A nanobody against archaeal Pcc1

The target is the archaeal transcription factor Pcc1; the sequence used here may represent a single domain of the protein. The binder is a nanobody (VHH) of 114 residues. Every structure and binding outcome described here is a computational prediction, not a measurement.

Target sequence: MNSTVEIDAENPGELQKILEPSLSSDNTVQYELNAGKEKIKIKVDTEGLGPLRGCTDTVFRLATLAKKLC

Starting nanobody: QVQLVESGGGLVQAGGSLRLSCAASGSLFSKHILGWYRQAPGKQRELVAAISPTGKTYYADSVKGRFTLSRDNAKNTVYLQMNSLKPEDTAVYYCNVMTIREYWGQGTQVTVSS

Predicted structure:
Amino acid sequence: MNSTVEIDAENPGELQKILEPSLSSDNTVQYELNAGKEKIKIKVDTEGLGPLRGCTDTVFRLATLAKKLC
Amino acid sequence: QVQLVESGGGLVQAGGSLRLSCAASGSLFSKHILGWYRQAPGKQRELVAAISPTGKTYYADSVKGRFTLSRDNAKNTVYLQMNSLKPEDTAVYYCNVMTIREYWGQGTQVTVSS
């Protein structure tokens, strides 16, 4: 099961550098970060909807803070 | 795993200064976003200041020019220097390391008397 979060960014590469260390995949969640031209895409893949909701909420929280630091 | 130890809170008169410290233990301290939040009674917790792994900083408008955030990666410690304190800065201040898991300290009380 997966969700995809797309975030507009003036500097997607810098946003990815800030986010990537904090979004570590493990045996319960997989993260994929892809910097595009003027956005970053973050895919969250988990087993089940409960974990998907929790991990996706973490992505929003981290991205909100990371954008303030760009 | 990251453990956080906060210190430096206390009572101070308006116009005074305090320096808050947060020592983090555990894994890669220098690769994470570090921040300070505060919560006054009856209010929501708000972001005060943050520093990125690349050294970029953020300050809330209410504290810009008065508060300075710094980090010492050798000591795994982040500091919040608070100058020109006002009664409205009275709150519990929380250190935070932003990872996939949210890590918070117990908070340190800052009270600014007029």

Residues are numbered sequentially along each chain, not by an antibody scheme. The site on Pcc1 is mainly helical, with one stretch bearing Ile18, Pro21 and Ser22 and another running from Thr58 to Leu69. Loops and a strand residue, Tyr31, border it.

In the starting nanobody, Ile33 of CDR1 rests on target Ile18, Leu65, Ala66 and Leu69, while CDR2 and framework Leu47 cover the region around target Lys68 and Leu69. CDR3 forms backbone hydrogen bonds with target Ser22 and lies against Arg61 and its neighbours. Each mutant is made from, and compared with, the best design so far, called the baseline.

1. The edit p.Arg101Ile, in CDR3, leaves predicted binding essentially unchanged. Neither arginine nor isoleucine makes a lasting contact with Pcc1. Elsewhere, binder Ala50 leaves target Leu69 and binder Ile100 loses its backbone hydrogen bond with target Ser22, at no evident cost. The starting design remains the baseline.

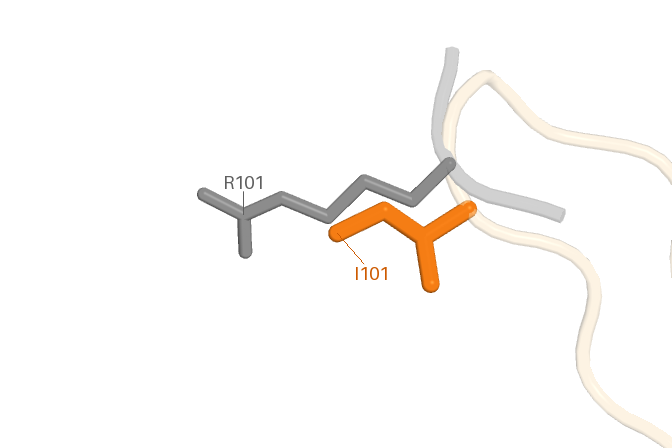
Close-up of p.Arg101Ile, with the old side chain gray and the new one orange; target residues, blue in the close-ups, are too distant to be drawn here. These views use one predicted model apiece and draw its polar contacts as dashes; the description keeps to bonds found in a majority of the models.

2. With p.Lys31Asp, in CDR1, predicted affinity stays about the same. Aspartate lies against target Pro21 just as lysine does. Proline offers no charge to pair with, which may explain why reversing the binder's charge matters so little. Lys31 is retained.

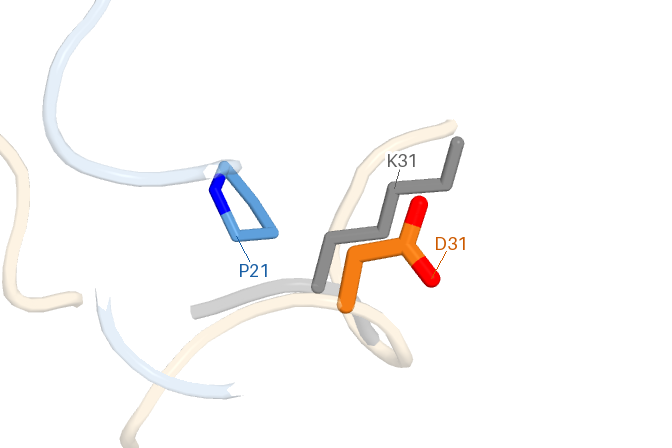
The edit p.Lys31Asp beside target Pro21.

3. The CDR3 mutant p.Glu102Trp performs on a par with the baseline in silico. Glutamate contacts target Arg61, and the larger indole reaches both Arg61 and Leu62. The added nonpolar contact may be offset by the loss of a negative charge beside the arginine. The edit is not carried forward.

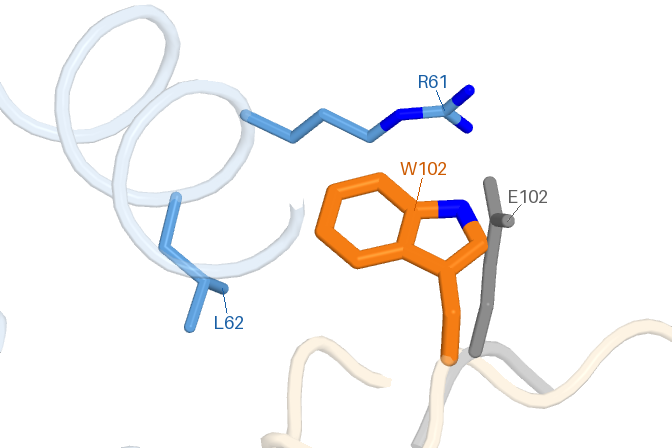
The edit p.Glu102Trp with target Arg61 and Leu62.

4. After p.Tyr58Phe, in CDR2, predicted binding is effectively unchanged. Both aromatic rings lean on target Lys68, so the tyrosine hydroxyl appears to contribute little in this setting. The baseline keeps Tyr58.

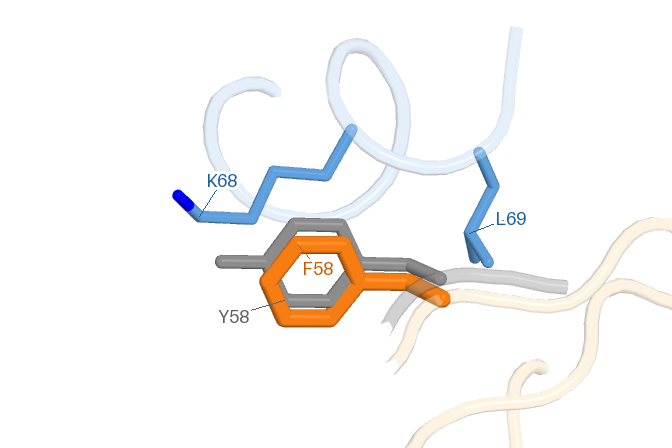
The edit p.Tyr58Phe near target Lys68 and Leu69.

5. The edit p.Arg101Asn, in CDR3, makes no clear difference to predicted affinity. Asparagine, like the arginine it replaces, finds no stable partner on Pcc1. Binder Met98 loses contact with target Leu62 without a noticeable penalty, and the baseline stands.

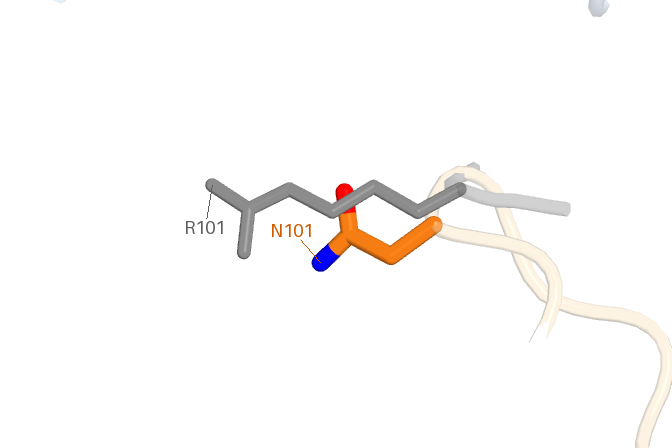
The edit p.Arg101Asn, with no target residue near enough to be drawn.

6. With p.Ile33Tyr, in CDR1, predicted binding is reduced. Isoleucine sits among the nonpolar target residues Ile18, Leu65, Ala66 and Leu69. The mutant cannot be placed reliably on the target, so its contacts are unknown, but a bulky ring with a polar tip is plausibly a poor match for this patch. Ile33 stays.

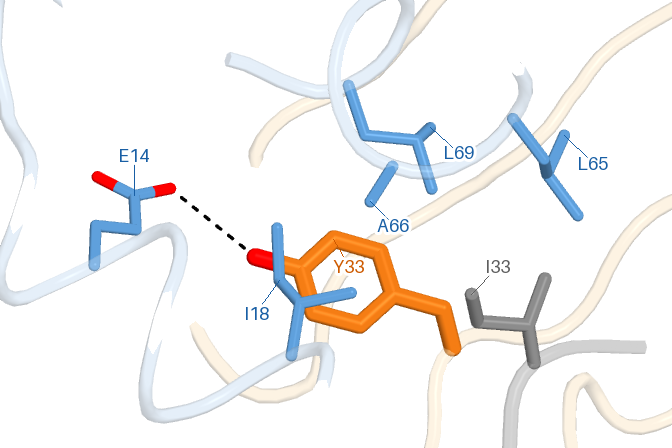
The edit p.Ile33Tyr with target Glu14, Ile18, Leu65, Ala66 and Leu69.

7. With p.Ile100Arg, in CDR3, predicted affinity increases. Isoleucine contacts target Tyr31 and Thr58 and shares a backbone hydrogen bond with Ser22. Arginine gives up that bond in this model but keeps the packing, and it adds a salt bridge with target Asp26, a hydrogen bond to the backbone of Ser24, and another from its own backbone to Arg61. Binder Lys56 also settles against target Glu14. The likely advantage is that arginine's aliphatic stem stands in for isoleucine while its charged tip reaches a polar loop. This mutant becomes the baseline.

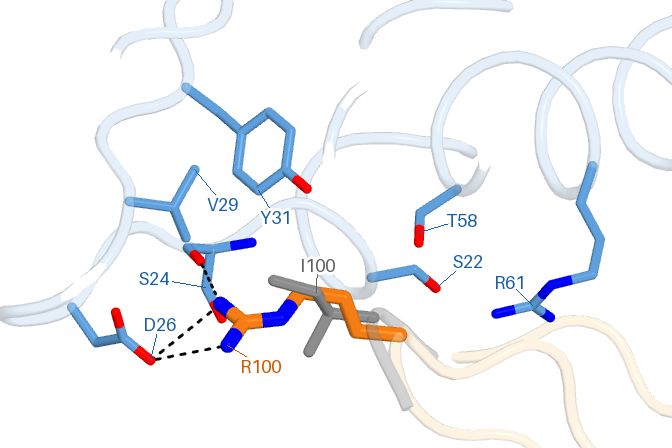
The edit p.Ile100Arg among target residues including Ser22, Ser24, Asp26, Tyr31, Thr58 and Arg61.

8. The CDR1 mutant p.Ile33Phe underperforms the baseline in silico. Phenylalanine keeps the partners of isoleucine and also reaches target Ser22 and Leu62, but the surrounding interface shifts. Binder His32 loses target Ser22, binder Leu47 loses target Leu65, binder Lys56 trades packing against target Glu14 for Leu69, and binder Pro53 meets target Pro21. The ring seems to fit only by displacing its neighbours, so wider contact need not mean a better fit. The edit is dropped.

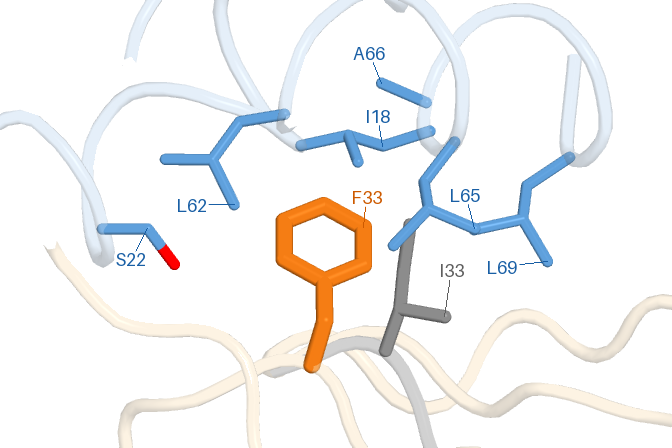
The edit p.Ile33Phe with target Ile18, Ser22, Leu62, Leu65, Ala66 and Leu69.

9. The edit p.Arg101Lys, in CDR3, leaves predicted affinity about level. Both side chains are long and positively charged, and each only grazes target Arg61, consistent with a minor role in this baseline. Arg101 is retained.

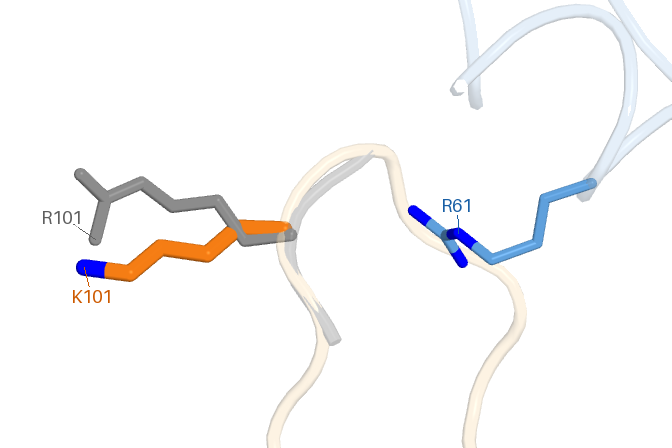
The edit p.Arg101Lys near target Arg61.

10. For p.Lys56Arg, in CDR2, predicted binding is much the same. Lysine lies against target Glu14 and forms a salt bridge with it, whereas arginine makes a hydrogen bond to the backbone of target Leu69. One polar interaction appears to replace another of similar worth, and Lys56 stays.

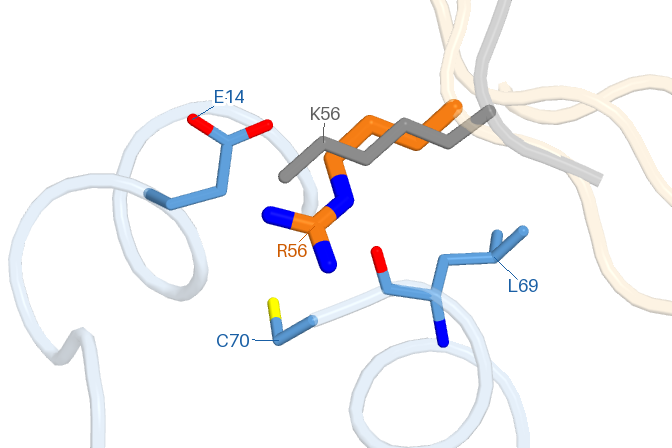
The edit p.Lys56Arg with target Glu14, Leu69 and Cys70.

11. The CDR2 mutant p.Tyr58Glu roughly matches the baseline in silico. Glutamate takes over the contact with target Lys68, though no salt bridge appears. Binder Ala50 gains target Leu65, while binder Leu47 loses target Leu65 and Lys68, and binder Lys56 stops packing against target Glu14. These gains and losses may cancel. The baseline is unchanged.

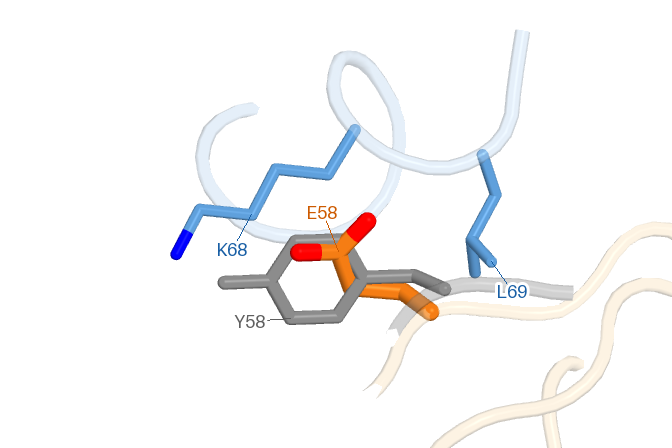
The edit p.Tyr58Glu beside target Lys68 and Leu69.

12. After p.Thr99Asp, in CDR3, predicted binding is improved. Threonine makes a backbone hydrogen bond to target Arg61; aspartate instead rests against target Ser22. Binder Arg100 also loses its backbone bond to target Arg61, and packing is lost between binder Leu47 and target Leu65 and between binder Lys56 and target Glu14. These changes do not readily explain the gain. One possibility is that CDR3 sits better toward target Ser22, with which binder Arg100 now shares a backbone hydrogen bond. Asp99 joins Arg100 in the baseline.

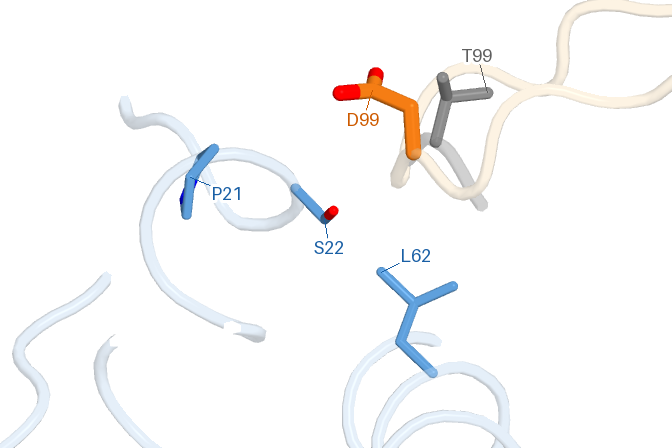
The edit p.Thr99Asp with target Pro21, Ser22 and Leu62.

13. With p.Ile33Arg, in CDR1, predicted affinity decreases sharply. No dependable bound arrangement emerges for the mutant. In the baseline arrangement, arginine would bring a long, charged side chain among target Ile18, Leu65, Ala66 and Leu69, where the cost of shedding water would probably go unrepaid. The edit is rejected.

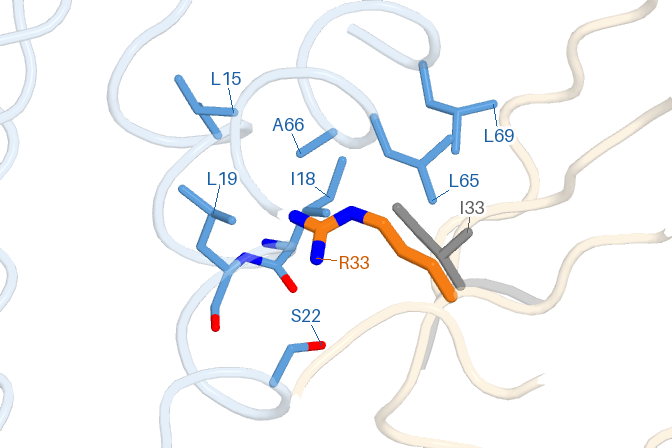
The p.Ile33Arg mutant laid onto the earlier design's pose, with target residues including Ile18, Leu65, Ala66 and Leu69.

14. The CDR3 edit p.Arg101Lys, now made alongside Asp99, underperforms in silico. Arginine only brushes target Ser24, and lysine only brushes target Thr58. Binder Leu47, Ala50 and Met98 actually gain contact with target Leu65, Leu69 and Arg61, respectively, so the contacts do not account for the decline. Since the same edit is neutral in mutant 9, the neighbouring Asp99 may make the loop more sensitive to this position. Arg101 stays.

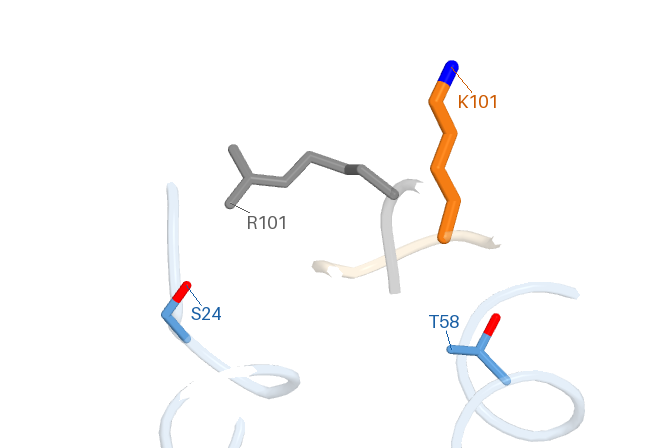
The edit p.Arg101Lys with target Ser24 and Thr58.

15. For p.Ile33Trp, in CDR1, predicted binding is greatly reduced. Tryptophan covers the same patch as isoleucine, extends to target Leu62 and forms a hydrogen bond with target Ser22. Binder Lys56 gains target Ile18 and Leu69, and binder Met98 gains target Arg61. However, binder Lys31 and His32 both leave target Pro21, and binder Ser52 leaves target Leu69. As with phenylalanine, the extra bulk probably disturbs the seating of CDR1. The baseline keeps Ile33.

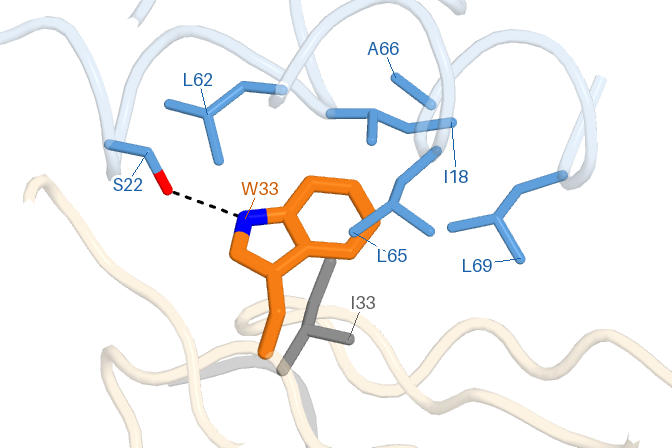
The edit p.Ile33Trp, with the old binder laid onto the new pose, beside target Ile18, Ser22, Leu62, Leu65, Ala66 and Leu69.

16. The CDR3 edit p.Arg100Ser decreases predicted affinity. Serine preserves the backbone hydrogen bond with target Ser22 and the contact with Leu23, and it adds a hydrogen bond to the Ser22 backbone. It lacks arginine's salt bridge with target Asp26, hydrogen bond to Ser24 and packing against Tyr31. This supports the inference that reach and positive charge matter here, and Arg100 is retained.

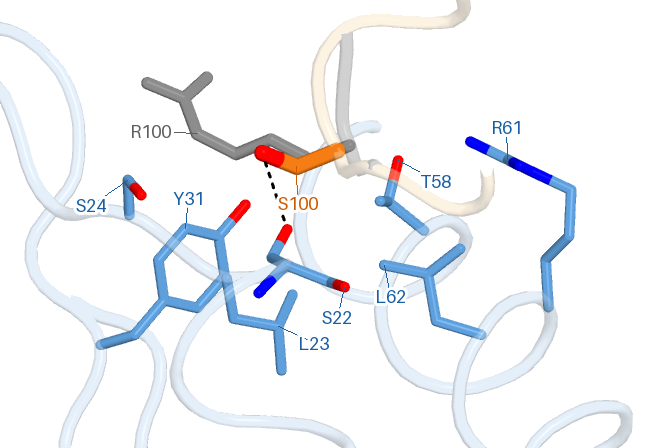
The edit p.Arg100Ser among target residues including Ser22, Leu23, Ser24 and Tyr31.

17. The CDR2 edit p.Tyr58Glu, now made alongside Asp99, outperforms the baseline in silico. Tyrosine contacts target Lys68, whereas glutamate contacts both Lys68 and Leu69. Binder Lys56 exchanges its salt bridge with target Glu14 for packing against Cys70 and a hydrogen bond to that residue's backbone. Binder Ala50 gains target Leu65, while binder Leu47 and Ser52 lose target Lys68 and Leu69, respectively. A negative charge near target Lys68 may help, but it gives no gain in mutant 11, so the benefit seems to depend on how CDR2 settles when Asp99 is present. The edit is carried forward.

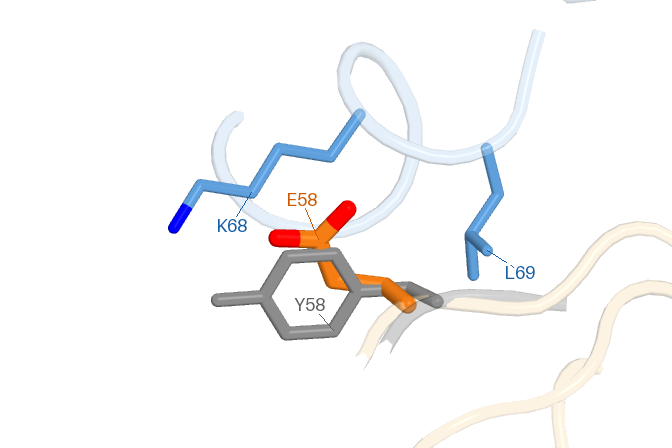
The edit p.Tyr58Glu with target Lys68 and Leu69.

The best design overall combines p.Tyr58Glu, p.Thr99Asp and p.Ile100Arg. It far outperforms the starting nanobody in silico, and its interface is predicted with confidence.

Final nanobody: QVQLVESGGGLVQAGGSLRLSCAASGSLFSKHILGWYRQAPGKQRELVAAISPTGKTEYADSVKGRFTLSRDNAKNTVYLQMNSLKPEDTAVYYCNVMDRREYWGQGTQVTVSS

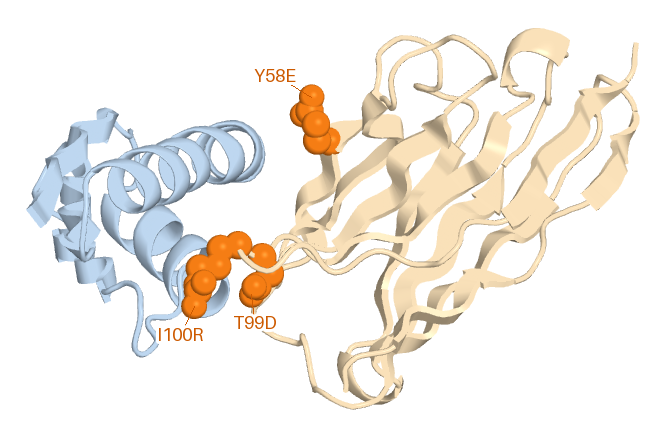
The whole final complex, with Pcc1 pale blue, the nanobody pale orange and the side chains that differ from the start as orange spheres.

Against Pcc1, the predictions favor a compact nonpolar centre with polar interactions around it. Binder Ile33 meets target Ile18, Ala66 and Leu69, while binder Met98 covers target Leu62 and Leu65, joined at Leu65 by binder Ala50. Binder Lys31 and His32 sit on target Pro21, and the CDR3 backbone forms hydrogen bonds with target Ser22.

At the edges, the predictions favor a long, positive side chain at binder position 100, where arginine lies along target Tyr31 and reaches Asp26 and the Ser24 backbone. They also favor aspartate at binder position 99 and, in its presence, glutamate at 58 and arginine over lysine at 101. Binder positions 31, 56 and 102 tolerate the replacements tried in earlier baselines, although in the final model Lys56 engages target Cys70 and Glu102 forms a salt bridge with target Arg61.

The choices that reduce predicted binding most clearly are aromatic residues or arginine at binder position 33, even where a ring touches more of the target, and shortening Arg100 to serine is also disfavored. An edit that is neutral in one baseline should not be assumed neutral in the next.